# Substitutions in a minibinder against nitrogen regulatory protein P-II

The target is nitrogen regulatory protein P-II from Bacillota.

Target sequence: MSKMTKIDIIARPEKLEELKGALNAIGVQGMTVSQVFGCGLQKGHTEVYRGQEYSVNLLPMIKLETVVCEVLVEDVLETARQTLQTGRVGDGKIFVYTIDDCMRIRTGTRGSRAIIDDEVVDE

Starting binder sequence: NNDDGGSPAQEARNAAEFAERAAELNRLLRILRRRIREGRSGEPRFERYRQRFLKLHGETFAKLAGKKPIYALPLKIRRRQLQRLMEEAAAQQ

Modelled complex:
């Protein structure tokens, strides 16, 4: 039984192309990317409006989502960390989830077969 | 090889070459895994695909891995992935 793991990577927008390439190089194929805003790591932005102090701490980030079963989670984490790490606040976070099931919409195929690409030239 | 600080053009060529070779390594691993899933890891063509992977991997490592860590790590991971596949194939026999 192949375990399916969803991995969400929150990272700096300028790292996106490098991250995609690095993950492709270890066999990660299907990825979804969205633009998001990060909150909660920034302590230096304070604005005063009408005598009240406000924290302005939304930063543009990207979220890359993928599901793996044939590629080990540890290989994804190691690759992503090497690609994304600068050592400064704002390098991002990676979230790892076990998922119960998935379906390929075109065929109704369920489970890990829905995400495995079997169309490879052989023979 | 004396190209530790290569020009931007040379770095772009290295990245393109790496991407091309990495895609072929990926294709070869997918073929090997498909054959294992189908119970076909004992056929002579399985060993030929394995040898093609090892040759391409070794050539890519020799040419590119020493230039930047961004090339070495994916190649080490692909080699580990092959090793895990071979363990699966042995369990079928």
């Amino acid at each position: 039984m192949s375990k399916m793991t969803k991995i969400d990577i929150i990272a700096r927008p300028e790292k996106l192309e490098e991250l995609k390439g690095a993950l492709n190089a270890i066999g990660v194929q299907g990825m979804t990317v969205s633009q998001v805003f990060g909150c909660g790591l920034q302590k230096g932005h304070t604005e005063v409006y009408r005598g009240q102090e406000y924290s302005v701490n939304l930063l543009p980030m990207i979220k890359l989502e993928t599901v793996v079963c044939e590629v080990l989670v540890e290989d994804v984490l190691e690759t992503a960390r090497q690609t994304l790490q600068t050592g400064r606040v704002g390098d991002g976070k990676i979230f790892v989830y076990t998922i119960d099931d998935c379906m390929r919409i075109r065929t109704g195929t369920r489970g890990s077969r829905a995400i495995i690409d079997d169309e490879v030239v052989d023979e | 090889n004396n190209d530790d600080g290569g020009s931007p053009a040379q770095e772009a060529r290295n990245a393109a070459e790496f991407a091309e070779r990495a895609a072929e390594l990926n294709r070869l691993l997918r073929i090997l895994r498909r054959r294992i899933r189908e119970g076909r890891s004992g056929e002579p063509r399985f060993e030929r695909y394995r040898q093609r992977f090892l040759k391409l991997h070794g050539e890519t490592f020799a040419k590119l891995a020493g230039k930047k860590p961004i090339y070495a790590l994916p190649l080490k991971i692909r080699r580990r992935q092959l090793q895990r596949l071979m363990e699966e194939a042995a369990a079928q026999q």

All structures and binding effects described here are inferred by computation, not observed in experiments.

## Ala22Phe

How does phenylalanine in place of the binder's Ala22 rate for binding? Very harmful, the prediction says. The alanine, in helix 1, rests against target Ala25, and with phenylalanine no reliable complex emerges. The ring probably needs more room than this spot offers.

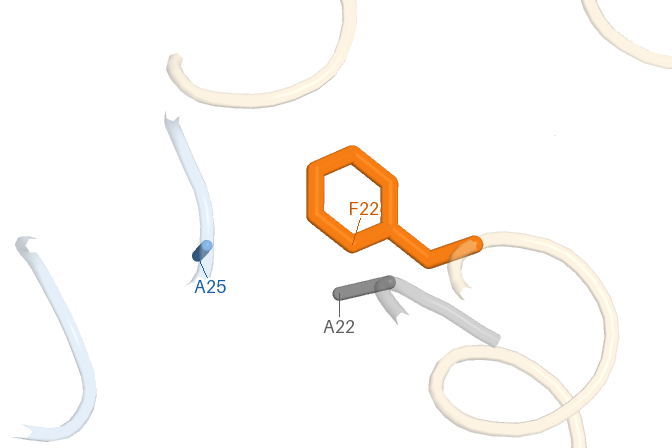
Phenylalanine (orange) in place of binder Ala22 (gray), with target Ala25 (blue). In every panel, a dashed line is a polar contact in that particular model; the description keeps to bonds found in a majority of the models.

## Ala22Ser

Does the binder gain or lose affinity with serine in place of Ala22? It is predicted to gain. Serine lies against target Ala25 just as alanine does. Its small size probably lets it fit, though the unchanged contact does not explain the improvement. This candidate becomes the parent sequence, on which further substitutions are made.

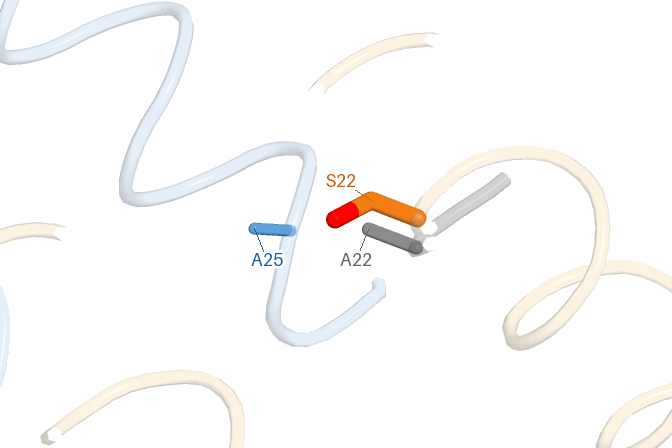
Serine in place of Ala22, with target Ala25.

## Arg33Tyr, Arg80Phe and Gln81His

What is the verdict on tyrosine in place of Arg33, phenylalanine in place of Arg80 and histidine in place of Gln81? Unfavorable: much weaker predicted binding.

In the parent sequence, Arg33 forms a salt bridge with target Glu70, Arg80 pairs with target Asp75 and Glu78, and Gln81 hydrogen-bonds to the target's Ile26 backbone. The candidate cannot be placed with confidence. Removing positive charges from an acidic surface may be responsible, but no substitution can be singled out.

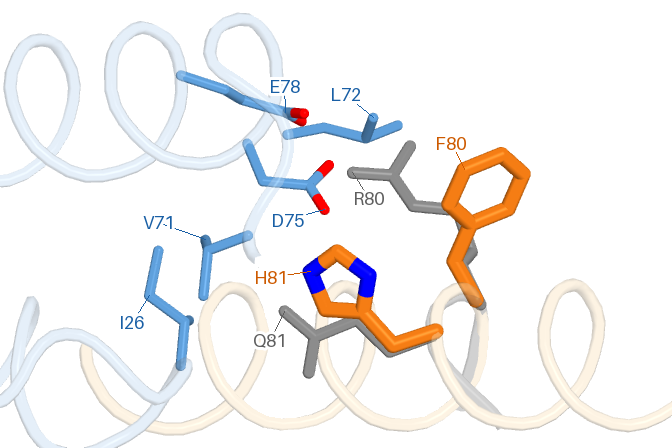
Histidine in place of Gln81 and phenylalanine in place of Arg80, laid onto the parent's pose, with target Ile26, Asp75 and Glu78.

## Arg30Met, Arg34Pro and Arg84Gln

How do methionine in place of Arg30, proline in place of Arg34 and glutamine in place of Arg84 rate? Very harmful, as modelled.

The parent's Arg30 and Arg84 pair with target Asp117 and Asp75 respectively, while Arg34 hydrogen-bonds to the target's Asp118 backbone. No dependable bound arrangement is found for the candidate. Besides the loss of charge, proline may distort helix 1.

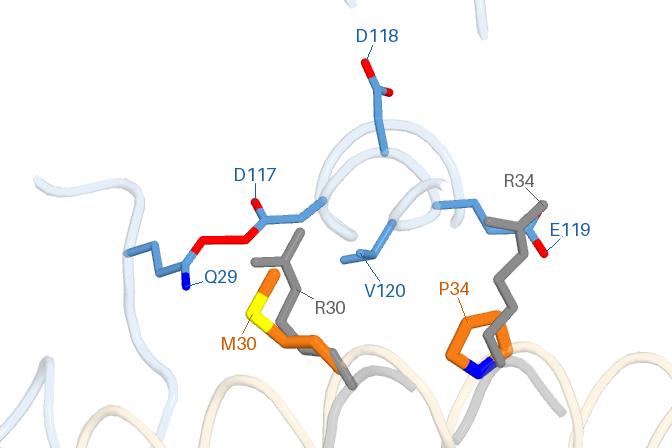
Methionine in place of Arg30 and proline in place of Arg34, with target Asp117, Asp118 and Val120.

## Arg35Ile, Leu73Asn and Gln81Leu

Is affinity gained or lost with isoleucine in place of Arg35, asparagine in place of Leu73 and leucine in place of Gln81? A large loss is predicted.

In the parent sequence, Arg35 pairs with target Asp122, Leu73 leans on target Glu78 and Gln82, and Gln81 bonds to the target's Ile26 backbone. Leucine's side chain cannot make that hydrogen bond, but the candidate's placement is too uncertain to establish a cause.

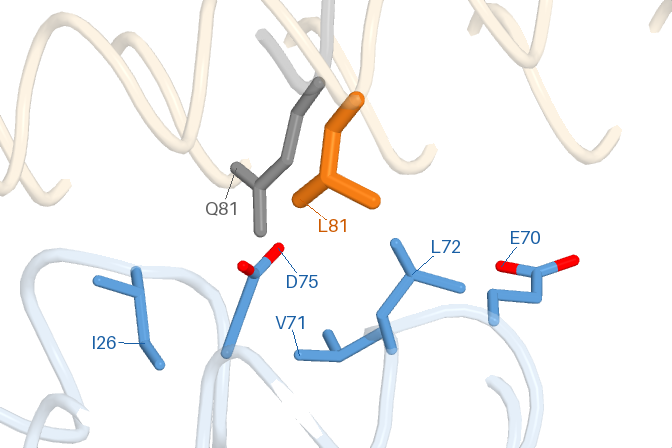
Leucine in place of Gln81, with target Ile26, Leu72 and Asp75.

## Arg33Tyr

What is the verdict on tyrosine in place of Arg33 alone? Unfavorable: weaker computed binding.

The salt bridge to target Glu70 disappears, and tyrosine only grazes target Ile116. Binder Arg37 also loses its bridge to Glu70, while binder Arg34 and Pro69 lose hydrogen bonds. Positive charge appears useful on this part of helix 1.

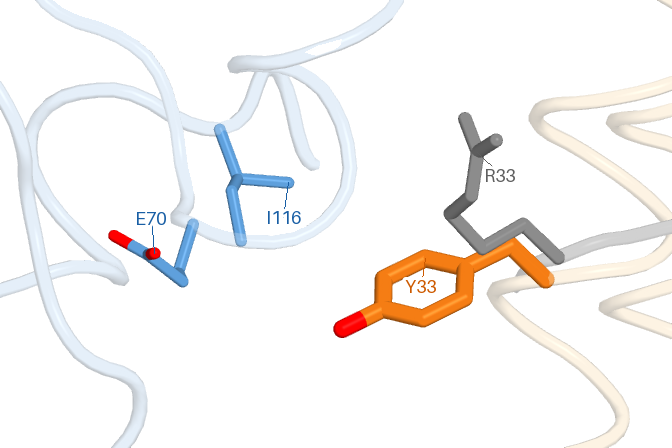
Tyrosine in place of Arg33, with target Glu70 and Ile116.

## Arg40Asn

How does asparagine in place of Arg40 rate? Neutral, by prediction. This loop arginine only brushes target Asp122, and asparagine makes no lasting contact, so there is probably little to lose. The parent sequence stays.

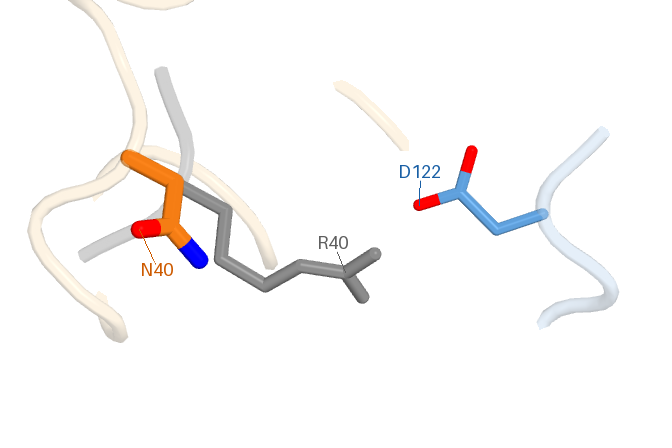
Asparagine in place of Arg40, with target Asp122.

## Asn26Tyr, Arg35Lys and Leu73His

Does affinity rise or fall with tyrosine in place of Asn26, lysine in place of Arg35 and histidine in place of Leu73? It is expected to fall.

Tyrosine sits more fully against target Gly27 and Gln29, lysine keeps the bridge to target Asp122, and histidine adds a hydrogen bond to target Thr79. Among the shifts elsewhere, Arg37 loses its bridge to target Asp118 and Pro69 its backbone bond to target Gln82. These mixed changes offer no clear explanation.

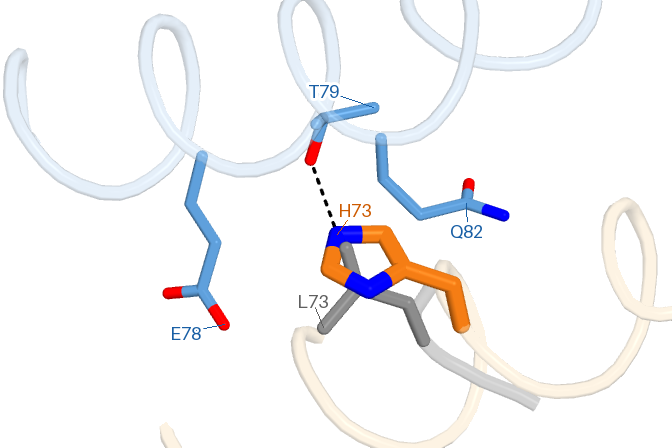
Histidine in place of Leu73, with target Glu78, Thr79 and Gln82.

## Arg80Gln and Arg84Tyr

What is the verdict on glutamine in place of Arg80 and tyrosine in place of Arg84? Unfavorable: far weaker modelled binding.

These helix 3 arginines pair with target Asp75, while Arg80 also reaches target Glu78 and Arg84 rests on target Leu72. Neither replacement holds on to the target, suggesting that this acidic patch needs a positive partner.

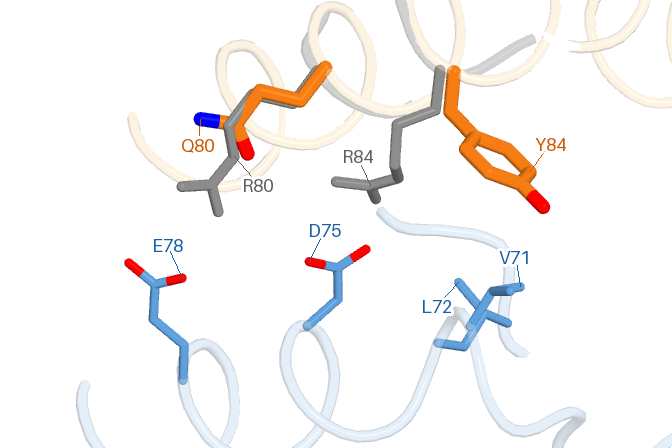
Glutamine in place of Arg80 and tyrosine in place of Arg84, with target Leu72, Asp75 and Glu78.

## Asn1His, Arg45Glu and Pro74Leu

How do histidine in place of Asn1, glutamate in place of Arg45 and leucine in place of Pro74 rate? Beneficial, according to the prediction.

Proline touches target Ala25, whereas leucine also reaches the target's Ala22 and Thr79. Position 1 has no stable contact either way, and Glu45 gives up arginine's hold on target Glu123. Broader packing is a plausible reason, though leucine is not tested alone. All three substitutions enter the parent sequence.

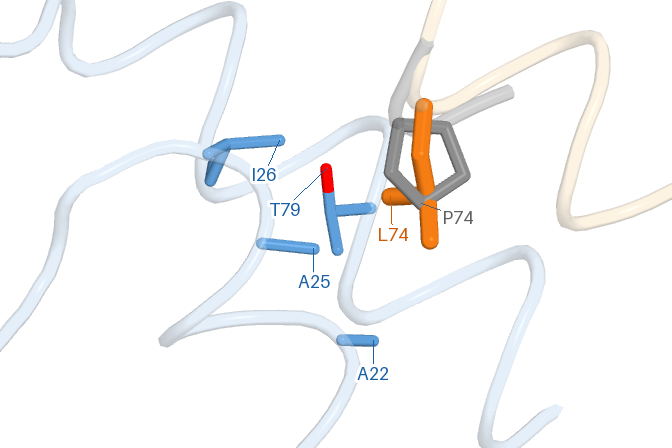
Leucine in place of Pro74, with target Ala22, Ala25 and Thr79.

## Arg33Lys and Arg37Asn

Is affinity gained or lost with lysine in place of Arg33 and asparagine in place of Arg37? Neither, as computed.

Lysine still lies against target Glu70 and asparagine skims it, but the salt bridges to target Glu70 and Asp118 vanish. They seem dispensable here, perhaps because lysine keeps a positive charge nearby. The parent sequence is unchanged.

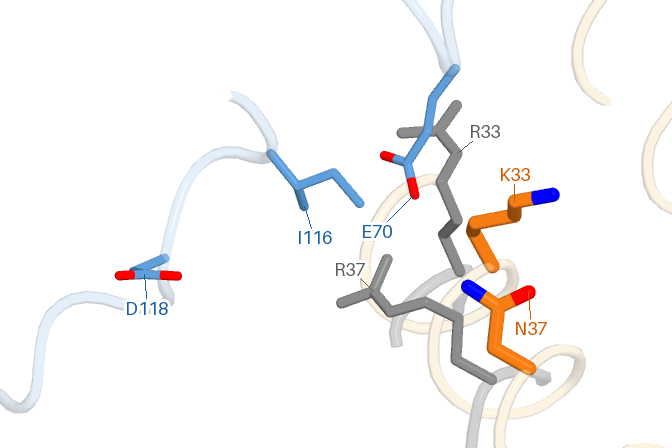
Lysine in place of Arg33 and asparagine in place of Arg37, with target Glu70 and Asp118.

## Asn26Gln and Arg78Ile

What is the verdict on glutamine in place of Asn26 and isoleucine in place of Arg78? Favorable: stronger predicted binding.

Asparagine hardly reaches the target. The longer glutamine settles against target Ala25, Ile26 and Gly27 and hydrogen-bonds to the Ala25 backbone. Isoleucine gives up arginine's bonds to that same stretch of backbone, so glutamine may be taking over the role, although their effects cannot be separated. Both join the parent sequence.

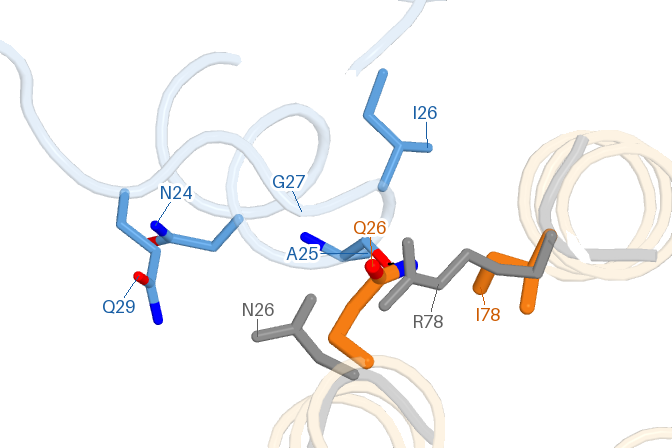
Glutamine in place of Asn26 and isoleucine in place of Arg78, with target Ala25, Ile26 and Gly27.

## Arg35Phe and Tyr49Arg

How do phenylalanine in place of Arg35 and arginine in place of Tyr49 rate? Neutral, as modelled. Position 35 loses its salt bridge to target Asp122, while Arg49 forms one where tyrosine made only glancing contact. The target residue changes partners, and the parent sequence stays.

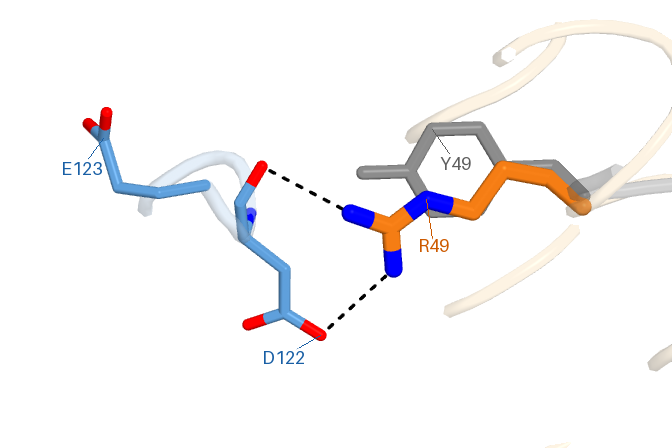
Arginine in place of Tyr49, with target Asp122 and Glu123.

## Leu74Asp and Arg80Lys

Does affinity rise or fall with aspartate in place of Leu74 and lysine in place of Arg80? No real change is predicted.

Aspartate keeps contact with target Ala22 and trades target Thr79 for Ala25 and Ile26, so position 74 apparently need not be hydrophobic. Lysine retains the bridge to target Asp75 but not Glu78. Neither substitution is carried forward.

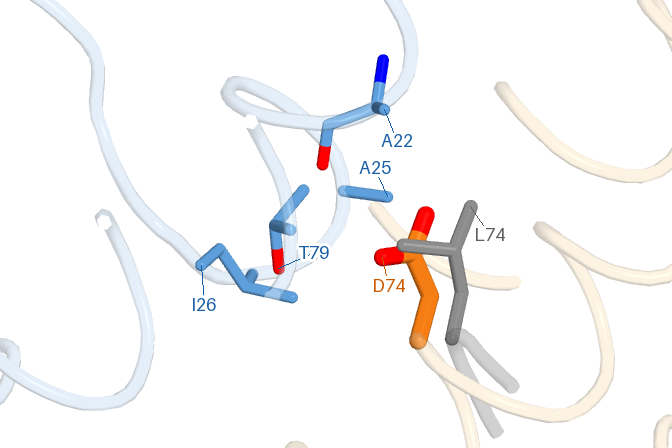
Aspartate in place of Leu74, with target Ala22, Ala25, Ile26 and Thr79.

## Arg33Tyr and Ile70Met

What is the verdict on tyrosine in place of Arg33 and methionine in place of the binder's Ile70? Indifferent: computed binding is about the same.

Tyrosine again forfeits the salt bridge but this time stays against target Glu70. Methionine lies along target Gln82 and Thr83, which isoleucine scarcely reaches. Either difference might explain why tyrosine is tolerated here. The parent sequence stands.

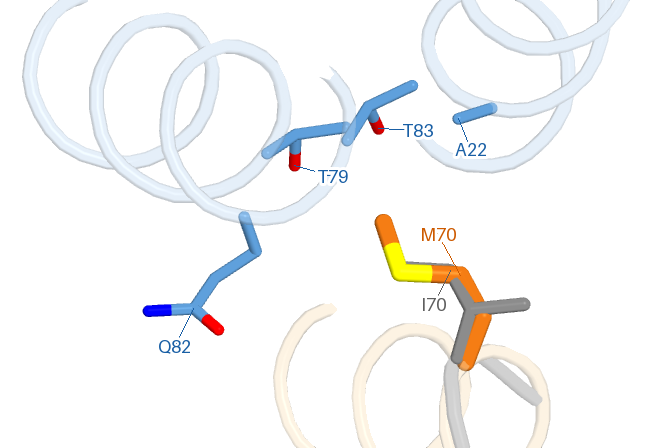
Methionine in place of Ile70, with target Gln82 and Thr83.

## Arg30Thr, Arg34Asn and Ile77His

How do threonine in place of Arg30, asparagine in place of Arg34 and histidine in place of Ile77 rate? Harmful, by prediction.

The shorter residues at 30 and 34 let go of target Val120. Histidine hydrogen-bonds to target Asp75 and Glu78 but lacks isoleucine's nonpolar contact with target Ile26, and binder Arg80 loses its bridge to Glu78. The new bonds apparently fail to repay these losses.

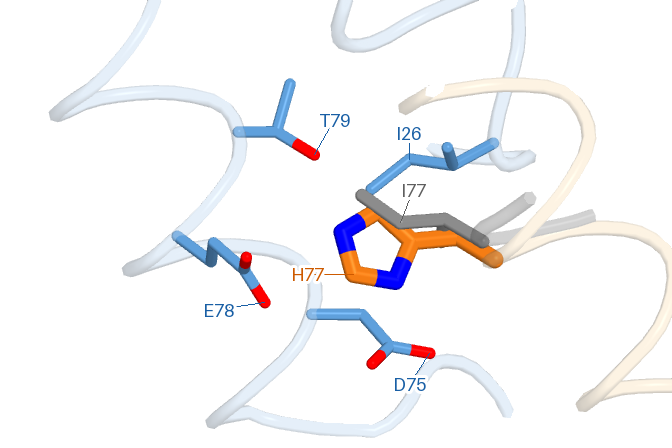
Histidine in place of Ile77, with target Ile26, Asp75 and Glu78.

## Arg35Leu

Is affinity gained or lost with leucine in place of Arg35? Neither is expected. The salt bridge to target Asp122 goes, and leucine finds no lasting contact, which suggests that the bridge contributes little. The parent sequence keeps its arginine.

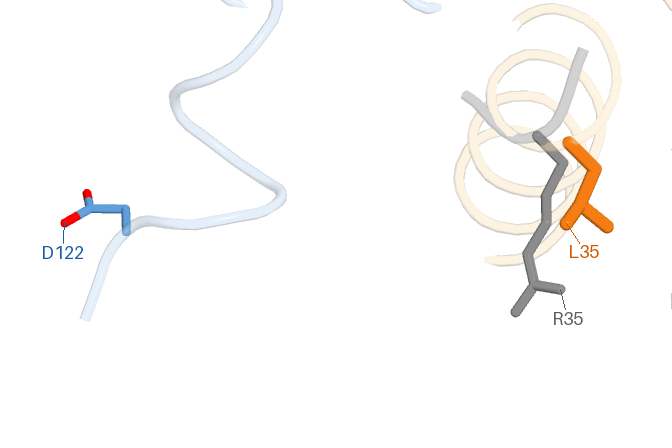
Leucine in place of Arg35, with target Asp122.

## What this target wants from a binder

The best design overall is: HNDDGGSPAQEARNAAEFAERSAELQRLLRILRRRIREGRSGEPEFERYRQRFLKLHGETFAKLAGKKPIYALLLKIIRRQLQRLMEEAAAQQ

It carries His1, Ser22, Gln26, Glu45, Leu74 and Ile78, and is predicted to bind far better than the starting binder, with a confidently modelled interface.

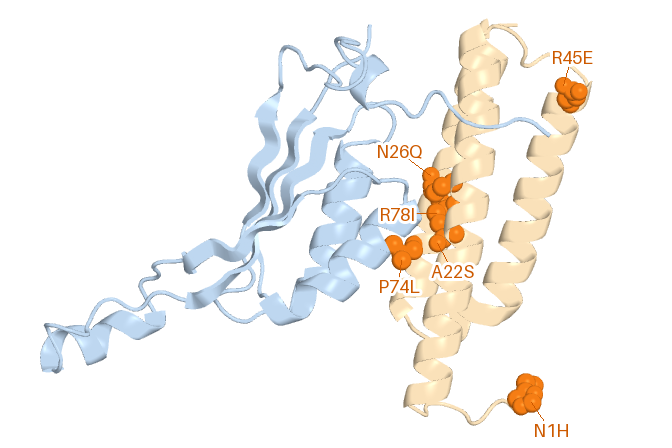
The final complex, with the target pale blue, the binder pale orange and side chains that differ from the start as orange spheres.

Around target Ala25, the predictions favor a small binder residue at 22, with serine the best tried, and glutamine at 26 together with isoleucine at 78. On helix 3, they favor positive side chains at 80 and 84 facing target Asp75 and Glu78. Binder Leu73, Leu74 and Ile77 supply packing and Gln81 bonds to the target's backbone, though the evidence for this helix comes from combined substitutions.

On helix 1, the predictions favor keeping Arg30 and Arg34 against target Val120, and a positive residue at 33 is the safer partner for target Glu70. Binder positions 35, 37 and 40 look more forgiving. The predictions argue against a bulky ring at 22, against removing the charges at 80 and 84 together and, less certainly, against proline within helix 1.